# Shaping a nanobody against a DUF2254 domain-containing protein

The target, a DUF2254 domain-containing protein from Sphingomonas: MDEDLYHAKRMEMIGGFFQVVLLASETEIDGERHAYINSTLAVDAIEHLLAAIIESSPHIKTRKDIRAITEMFEKRLRLGIEHLRQEFDRTGRRPFPVINAN

The starting nanobody: QVQLQESGGGLVQAGGSLRLSCAASAAISNAIWVGWYRQAPGKERAAAAAAFINGFTRAADSVKGRFTISRDNAKNTVYLQMNSLKPEDTAVYYCAALYYKEFLDLYWGQGTQVTVSS

Computed backbone of the complex, before any changes:
Amino acid sequence: MDEDLYHAKRMEMIGGFFQVVLLASETEIDGERHAYINSTLAVDAIEHLLAAIIESSPHIKTRKDIRAITEMFEKRLRLGIEHLRQEFDRTGRRPFPVINAN
Amino acid sequence: QVQLQESGGGLVQAGGSLRLSCAASAAISNAIWVGWYRQAPGKERAAAAAAFINGFTRAADSVKGRFTISRDNAKNTVYLQMNSLKPEDTAVYYCAALYYKEFLDLYWGQGTQVTVSS
Repeated sequence: MDEDLYHAKRMEMIGGFFQVVLLASETEIDGERHAYINSTLAVDAIEHLLAAIIESSPHIKTRKDIRAITEMFEKRLRLGIEHLRQEFDRTGRRPFPVINAN
Repeated sequence: QVQLQESGGGLVQAGGSLRLSCAASAAISNAIWVGWYRQAPGKERAAAAAAFINGFTRAADSVKGRFTISRDNAKNTVYLQMNSLKPEDTAVYYCAALYYKEFLDLYWGQGTQVTVSS
């Protein structure tokens, strides 16, 4: 896949995931719409989807293959969380554009 | 480092309209979402509207139907069309964008004042 096309598709998918998480987190309190990111629910759903996607990959065949990709994910996930925490400490803002929420 | 620069703020009478612009120094096609936050005197900064790269848009209930967010990737610019303005819309309006490259990075503009007189 062409690198530019790959990047465009990745951006579309990430945007869609943000949308789904935000919409799934919406609730109505006293007639007003609020969004409180339910991280437990979102992480649970994403873990199942990710496992299904990885299992379907023709490049993941052995227990060694599984360990390699999950170790890579753990490292990258930790770095991403630490980066976003640093941004939150600096700005007080998180990456979801929640409406009427704390 | 991405720079966002707002313009188009000012003084307007209630019922009037303004169009805010946000010029980005990096392609907004690399932003997961672009949006507008506002901070009224004595209040916390709150999201007013956001446009996601997949075409989904959101607006706060208090501005729904009156504010429309749009993006022009060719001009690398984000717009907020504000109609039927009310005194309670008085705030500093900030452009914001969540970019993705290696990590997710959130950028903010310096803000532009919108004042709606009754």

The site was largely helical. One stretch of the target supplied M11, I14, F18, Q19 and L22, and another supplied L79, H83 and L84. Target E26, a strand around R33 and a loop around P95 lay alongside.

Numbering is sequential along each chain, rather than by an antibody scheme. Each round made swaps in the parent sequence, meaning the best binder so far. Nothing was measured: all structures and outcomes came from a computational model.

## Round 1: N30D and R58Y

The N30D/R58Y variant, set against the parent sequence, was predicted to be a far weaker binder. Binder N30 had hydrogen-bonded to target H7, while binder R58 had touched target L22 and I99 and formed a salt bridge with E26. Tyrosine cannot supply that charge, but no reliable pose emerged to show which swap mattered.

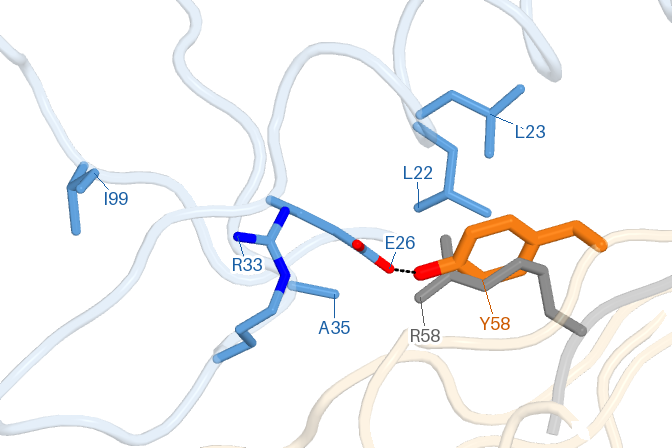
R58Y, with the old side chain gray, the new one orange, and target residues including L22, E26 and I99 blue. These views use one predicted model apiece and draw its polar contacts as dashes; the text counts only contacts that most of the models share.

## Round 2: N54Y and F103R

Swapping in N54Y and F103R left a far weaker predicted binder, with no dependable placement. Binder N54 had hydrogen-bonded to target Q19, and binder F103 had rested against target L79, G80 and H83. Extra bulk at the first position, or charge on the second's largely nonpolar patch, could have been responsible.

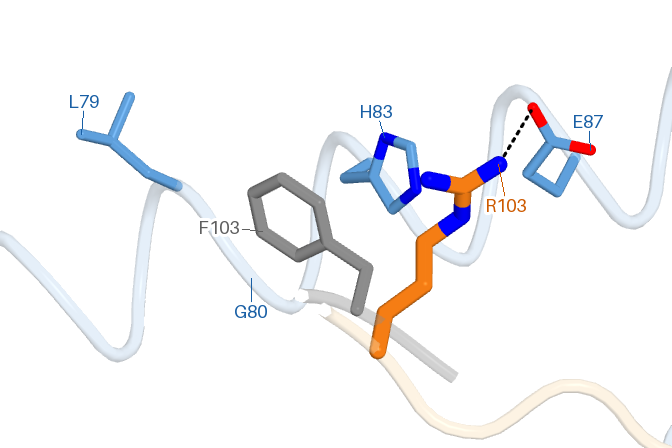
F103R beside target L79, G80 and H83.

## Round 3: W33E and R58N

Following W33E and R58N, the nanobody was predicted to bind much more weakly. Binder W33 had covered target P95 and P97 and hydrogen-bonded to the P95 backbone. The new pose was uncertain, but glutamate offers prolines no ring to lie against, and asparagine cannot form a salt bridge with target E26.

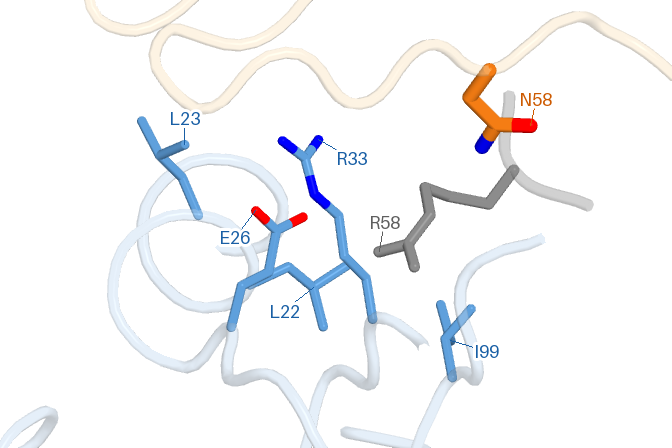
R58N near target L22, E26 and I99.

## Round 4: A50L and F52Q

A50L and F52Q in the binder: by prediction, far poorer than the parent sequence. Both original residues had touched target P97, with binder F52 also reaching target F18 and L22. Leucine may have crowded the site, or glutamine weakened a hydrophobic cluster; the model gave no trustworthy complex to decide.

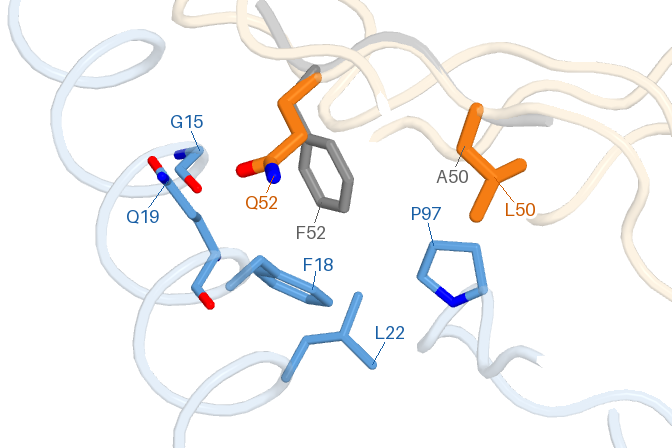
F52Q and A50L laid onto the earlier design's pose, near target F18, L22 and P97.

## Round 5: A59W and L106Q

The A59W/L106Q variant was a stronger predicted binder than the parent sequence. Binder A59 had only grazed the target, whereas W59 hydrogen-bonded through its backbone to target R33. Binder position 106 traded packing against target R93 for hydrogen bonds to R90 and the R94 backbone. Binder N54 also gained contact with target G15. The added hydrogen bonds plausibly helped, though neither swap was tested alone. Both were carried forward.

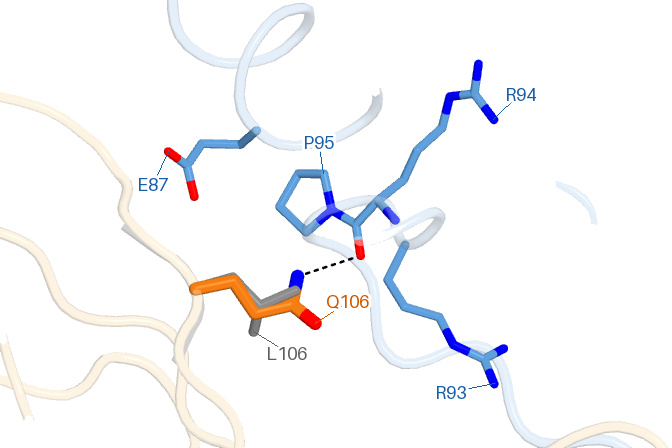
L106Q beside target R93, R94 and P95.

## Round 6: S29T and L104R

Introducing S29T and L104R made the nanobody a much weaker binder in the model, without a credible pose. Binder S29 had scarcely reached target M11, but binder L104 had nestled against target F18 and L84. Placing a charge between those hydrophobic residues seemed the likelier problem.

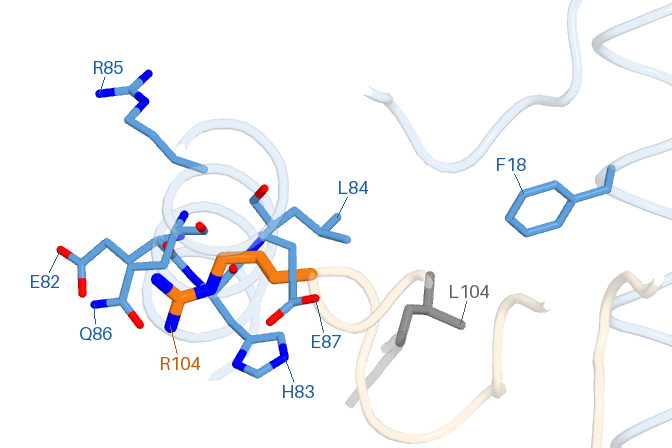
L104R laid onto the earlier design's pose, near target F18, H83 and L84.

## Round 7: I53V and R58K

After I53V and R58K, the nanobody was expected to bind about as strongly as before. Binder V53 still touched target M11, and binder K58 kept the packing against target L22 and I99 and the salt bridge with E26. Similar chemistry apparently did similar work. The parent sequence stayed.

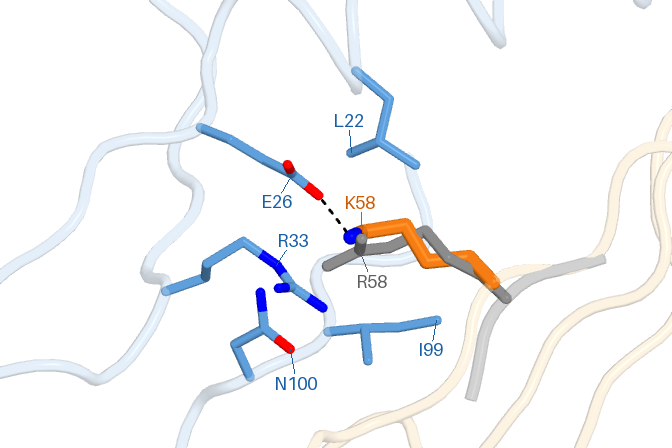
R58K near target L22, E26 and I99.

## Round 8: N30S and R58Y

With N30S and R58Y, the prediction was a poorer binder than the parent sequence. Binder S30 lost the hydrogen bond to target H7. Binder Y58 lay against target L22 and V98 but gave up the E26 salt bridge. New contacts between binder Y37 and target P97 apparently did not compensate.

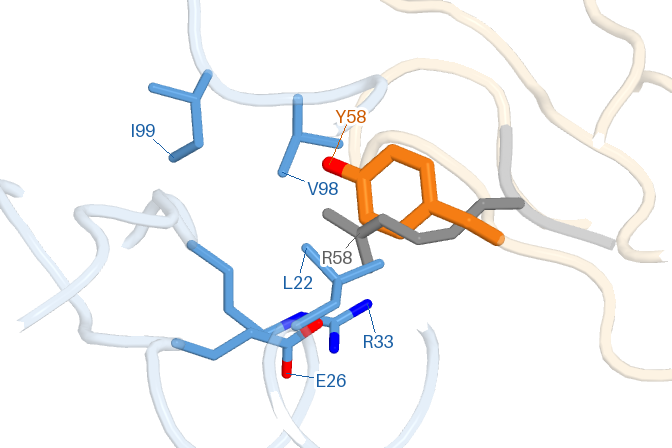
R58Y near target L22, E26 and V98.

## Round 9: R58Y and Q106L

The R58Y/Q106L variant, compared with the parent sequence, was modelled as a far weaker binder. Binder Y58 retained only target L22, while binder L106 replaced hydrogen bonds with packing against target R94 and P95. Binder N30 and I32 also lost target H7 and F18, respectively. Shedding polar contacts in several places may explain the drop.

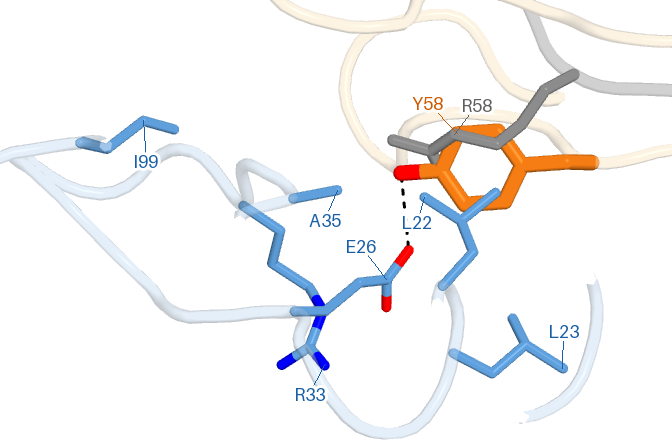
R58Y beside target L22, E26 and A35.

## Round 10: R58W and Q106F

Swapping in R58W and Q106F left a weaker predicted binder. In a shifted pose, binder W58 touched target L22 and A35 and hydrogen-bonded to E26, while binder F106 met target L84, F88 and P95. This packing may not have repaid the hydrogen bonds lost at binder positions 30, 33 and 106.

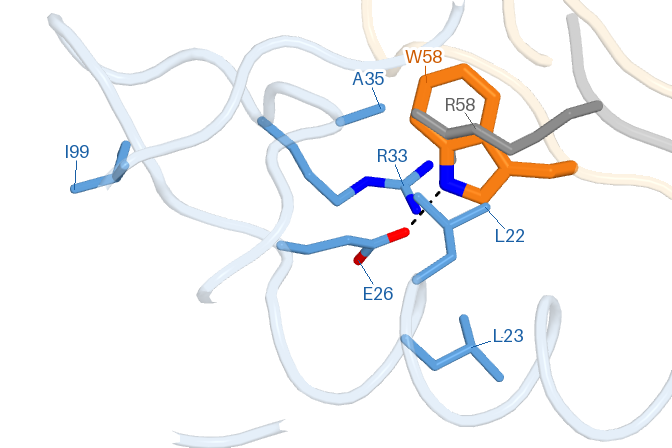
R58W near target L22, E26 and A35.

## Round 11: I32E and D105Y

Following I32E and D105Y, computed binding was much weaker, and the nanobody could not be placed reliably. Binder I32 had sat against target M11, I14 and F18, a greasy surface probably ill suited to glutamate. The second swap also removed the aspartate that had hydrogen-bonded to target H83.

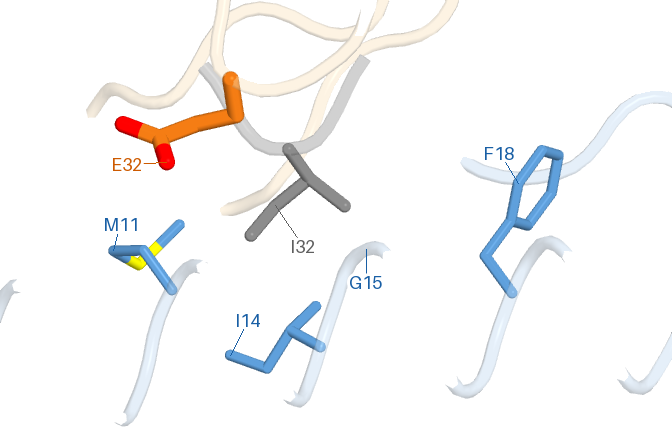
I32E beside target M11, I14 and F18.

## Round 12: N54R and Q106F

N54R and Q106F in the binder: predicted to be far poorer than the parent sequence, with no convincing pose. Binder N54 had fitted against target G15 and hydrogen-bonded to Q19, where arginine may have been too long. Phenylalanine also lacked the amide linking binder Q106 to the target R94 backbone.

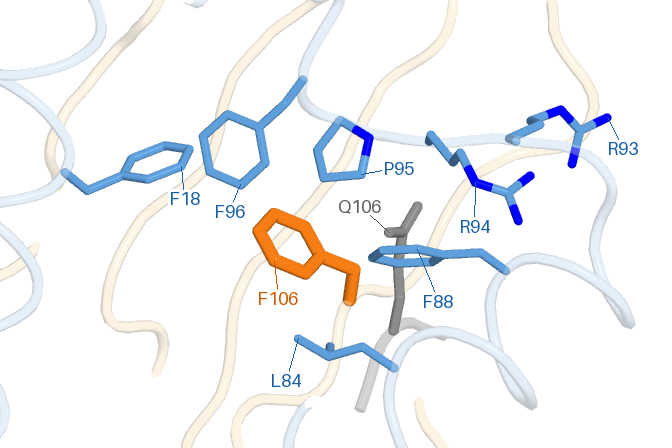
Q106F near target L84, F88, R94 and P95.

## Round 13: W33Y and R58W

The W33Y/R58W variant was a far weaker predicted binder than the parent sequence. Binder W33 had touched target P97 and hydrogen-bonded to the P95 backbone, a geometry tyrosine might not reproduce. Binder position 58 also lost its charge. With the pose unresolved, the cause stayed open.

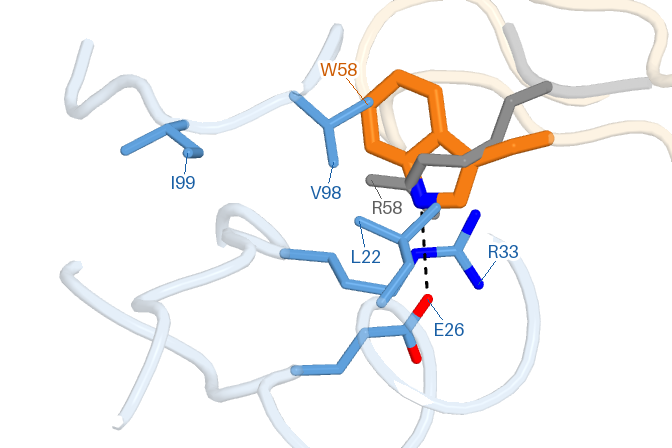
R58W beside target L22, E26 and I99.

## Round 14: I53L and F56T

Introducing I53L and F56T left the nanobody a much weaker binder in the model. Binder L53 still met target M11. Binder T56 hydrogen-bonded to target Q19 but no longer reached L23, and binder R58 lost target I99. The new hydrogen bond seemed a poor exchange for the ring's coverage, although I53L could have contributed.

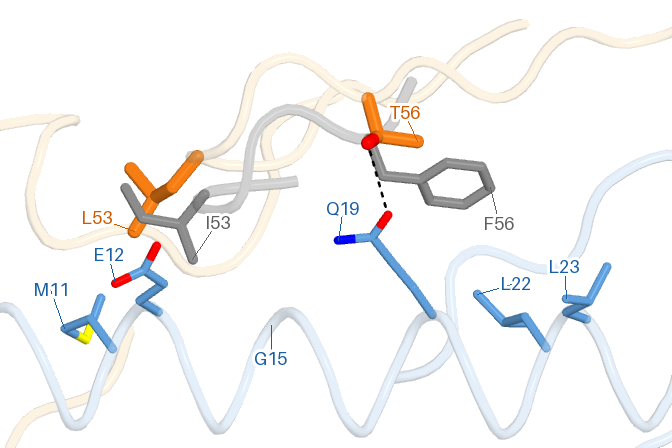
F56T and I53L near target M11, Q19 and L23.

## Round 15: R58W and Q106Y

Following R58W and Q106Y, the nanobody was predicted to bind far more strongly. The pose shifted. Binder W58 lay against target L22, H34 and A35, replacing the E26 salt bridge with a hydrogen bond. Binder Y106 exchanged glutamine's hydrogen bonds for packing against target L84, E87, R94 and P95. Binder W33 lost its hydrogen bond and moved from target P97 to F96, while binder Y100 gained a hydrogen bond to target R10. Both swaps were carried forward.

This variant differed from round 10 only by the hydroxyl on binder residue 106, so that group made the difference alongside W58. It showed no hydrogen bond to the target, leaving the reason unclear; perhaps it favored a different seating.

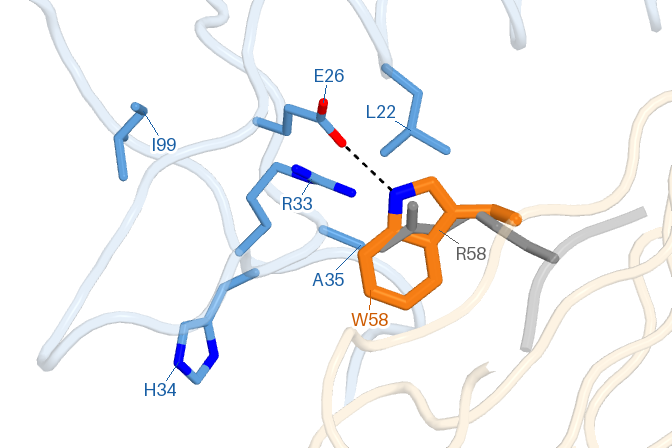
R58W near target L22, E26, H34 and A35.

## Round 16: I53F and Y106R

With I53F and Y106R, the prediction was a far poorer binder than the new parent sequence, lacking a dependable pose. Arginine removed the ring lying against target L84 and P95 and may have been repelled by target R93 and R94. Phenylalanine might also have crowded target M11, which binder I53 had touched.

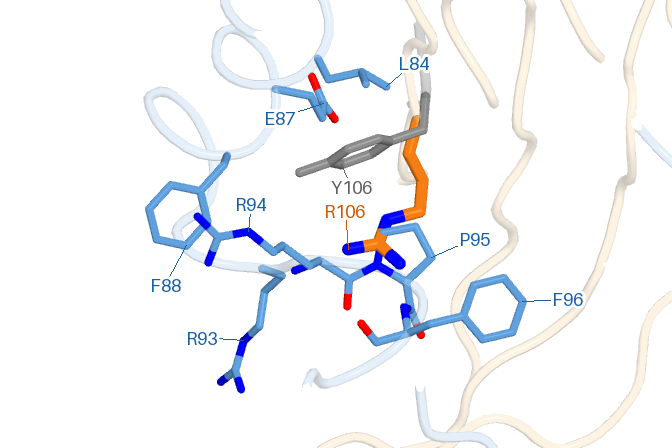
Y106R laid onto the earlier design's pose, near target L84, R93, R94 and P95.

## Round 17: W58I and L104I

The W58I/L104I variant, set against the parent sequence, was computed to be a much weaker binder. Isoleucine could not donate binder W58's hydrogen bond to target E26, and altered branching at binder position 104 might have disturbed contact with target L84. No reliable complex supported either explanation.

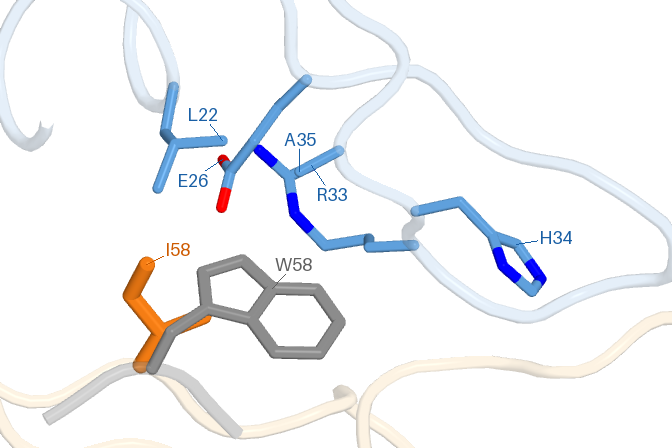
W58I beside target L22, E26 and H34.

## Round 18: F56Q and E102Q

Swapping in F56Q and E102Q left a far weaker predicted binder, its placement uncertain. Binder E102 had merely brushed target R76, whereas binder F56 had covered target Q19 and L23. Losing the ring was the more plausible cause, consistent with round 14.

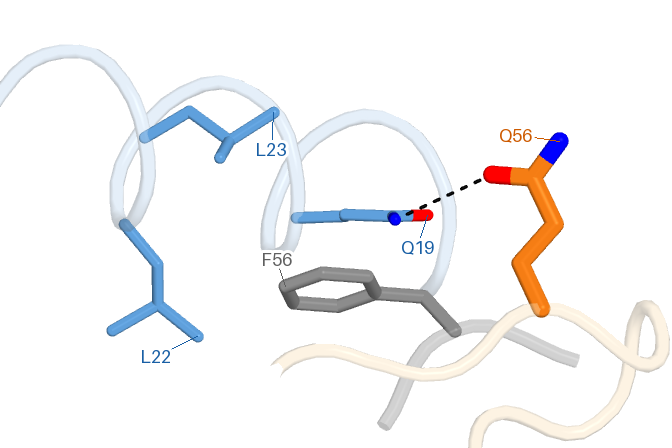
F56Q near target Q19, L22 and L23.

## Round 19: F56N and D105T

After F56N and D105T, modelled binding was much weaker. Binder T105 kept the hydrogen bond to target H83. Binder N56 hydrogen-bonded to target Q19 but lost L23, while binder N54 and Y100 lost their hydrogen bonds to target Q19 and R10. Again, a small polar residue seemed unable to replace phenylalanine.

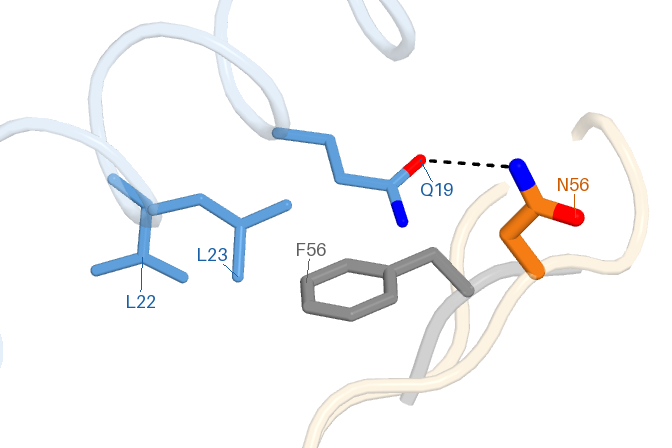
F56N beside target Q19, L22 and L23.

## The final design and what the target favored

The best design came from round 15: QVQLQESGGGLVQAGGSLRLSCAASAAISNAIWVGWYRQAPGKERAAAAAAFINGFTWWADSVKGRFTISRDNAKNTVYLQMNSLKPEDTAVYYCAALYYKEFLDYYWGQGTQVTVSS

It carried R58W, A59W and L106Y relative to the start and was predicted to bind far better, with moderate confidence in the modelled interface.

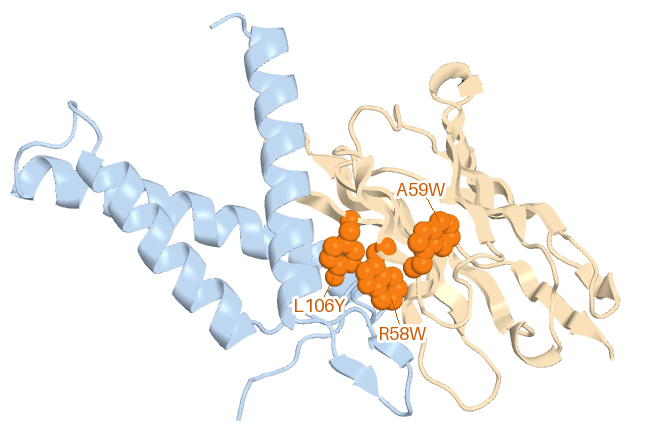
The final complex, with the target pale blue, the binder pale orange and the side chains changed from the start as orange spheres.

The predictions favored aromatic residues with a polar group at two binder positions: tyrosine at 58's partner site 106, against target L84 and P95, and tryptophan at 58 itself, covering target L22 while hydrogen-bonding to E26. Tryptophan there appeared in an improved design only alongside that tyrosine. In the earlier pose, arginine or lysine served at binder position 58.

The favored designs also kept hydrophobic binder residues: I32 against target M11 and I14, W33 against the target P95 loop, F52 and F56 along target F18 to L23, and F103 and L104 along target L79 to L84. Polar binder residues N54 and D105 supplied hydrogen bonds to target Q19 and H83.

The predictions disfavored variants that put charge on those hydrophobic patches, replaced binder F52 or F56 with polar residues, or enlarged binder N54. Because swaps came in pairs, these individual preferences remained inferences; the cleanest was tyrosine over phenylalanine at binder position 106.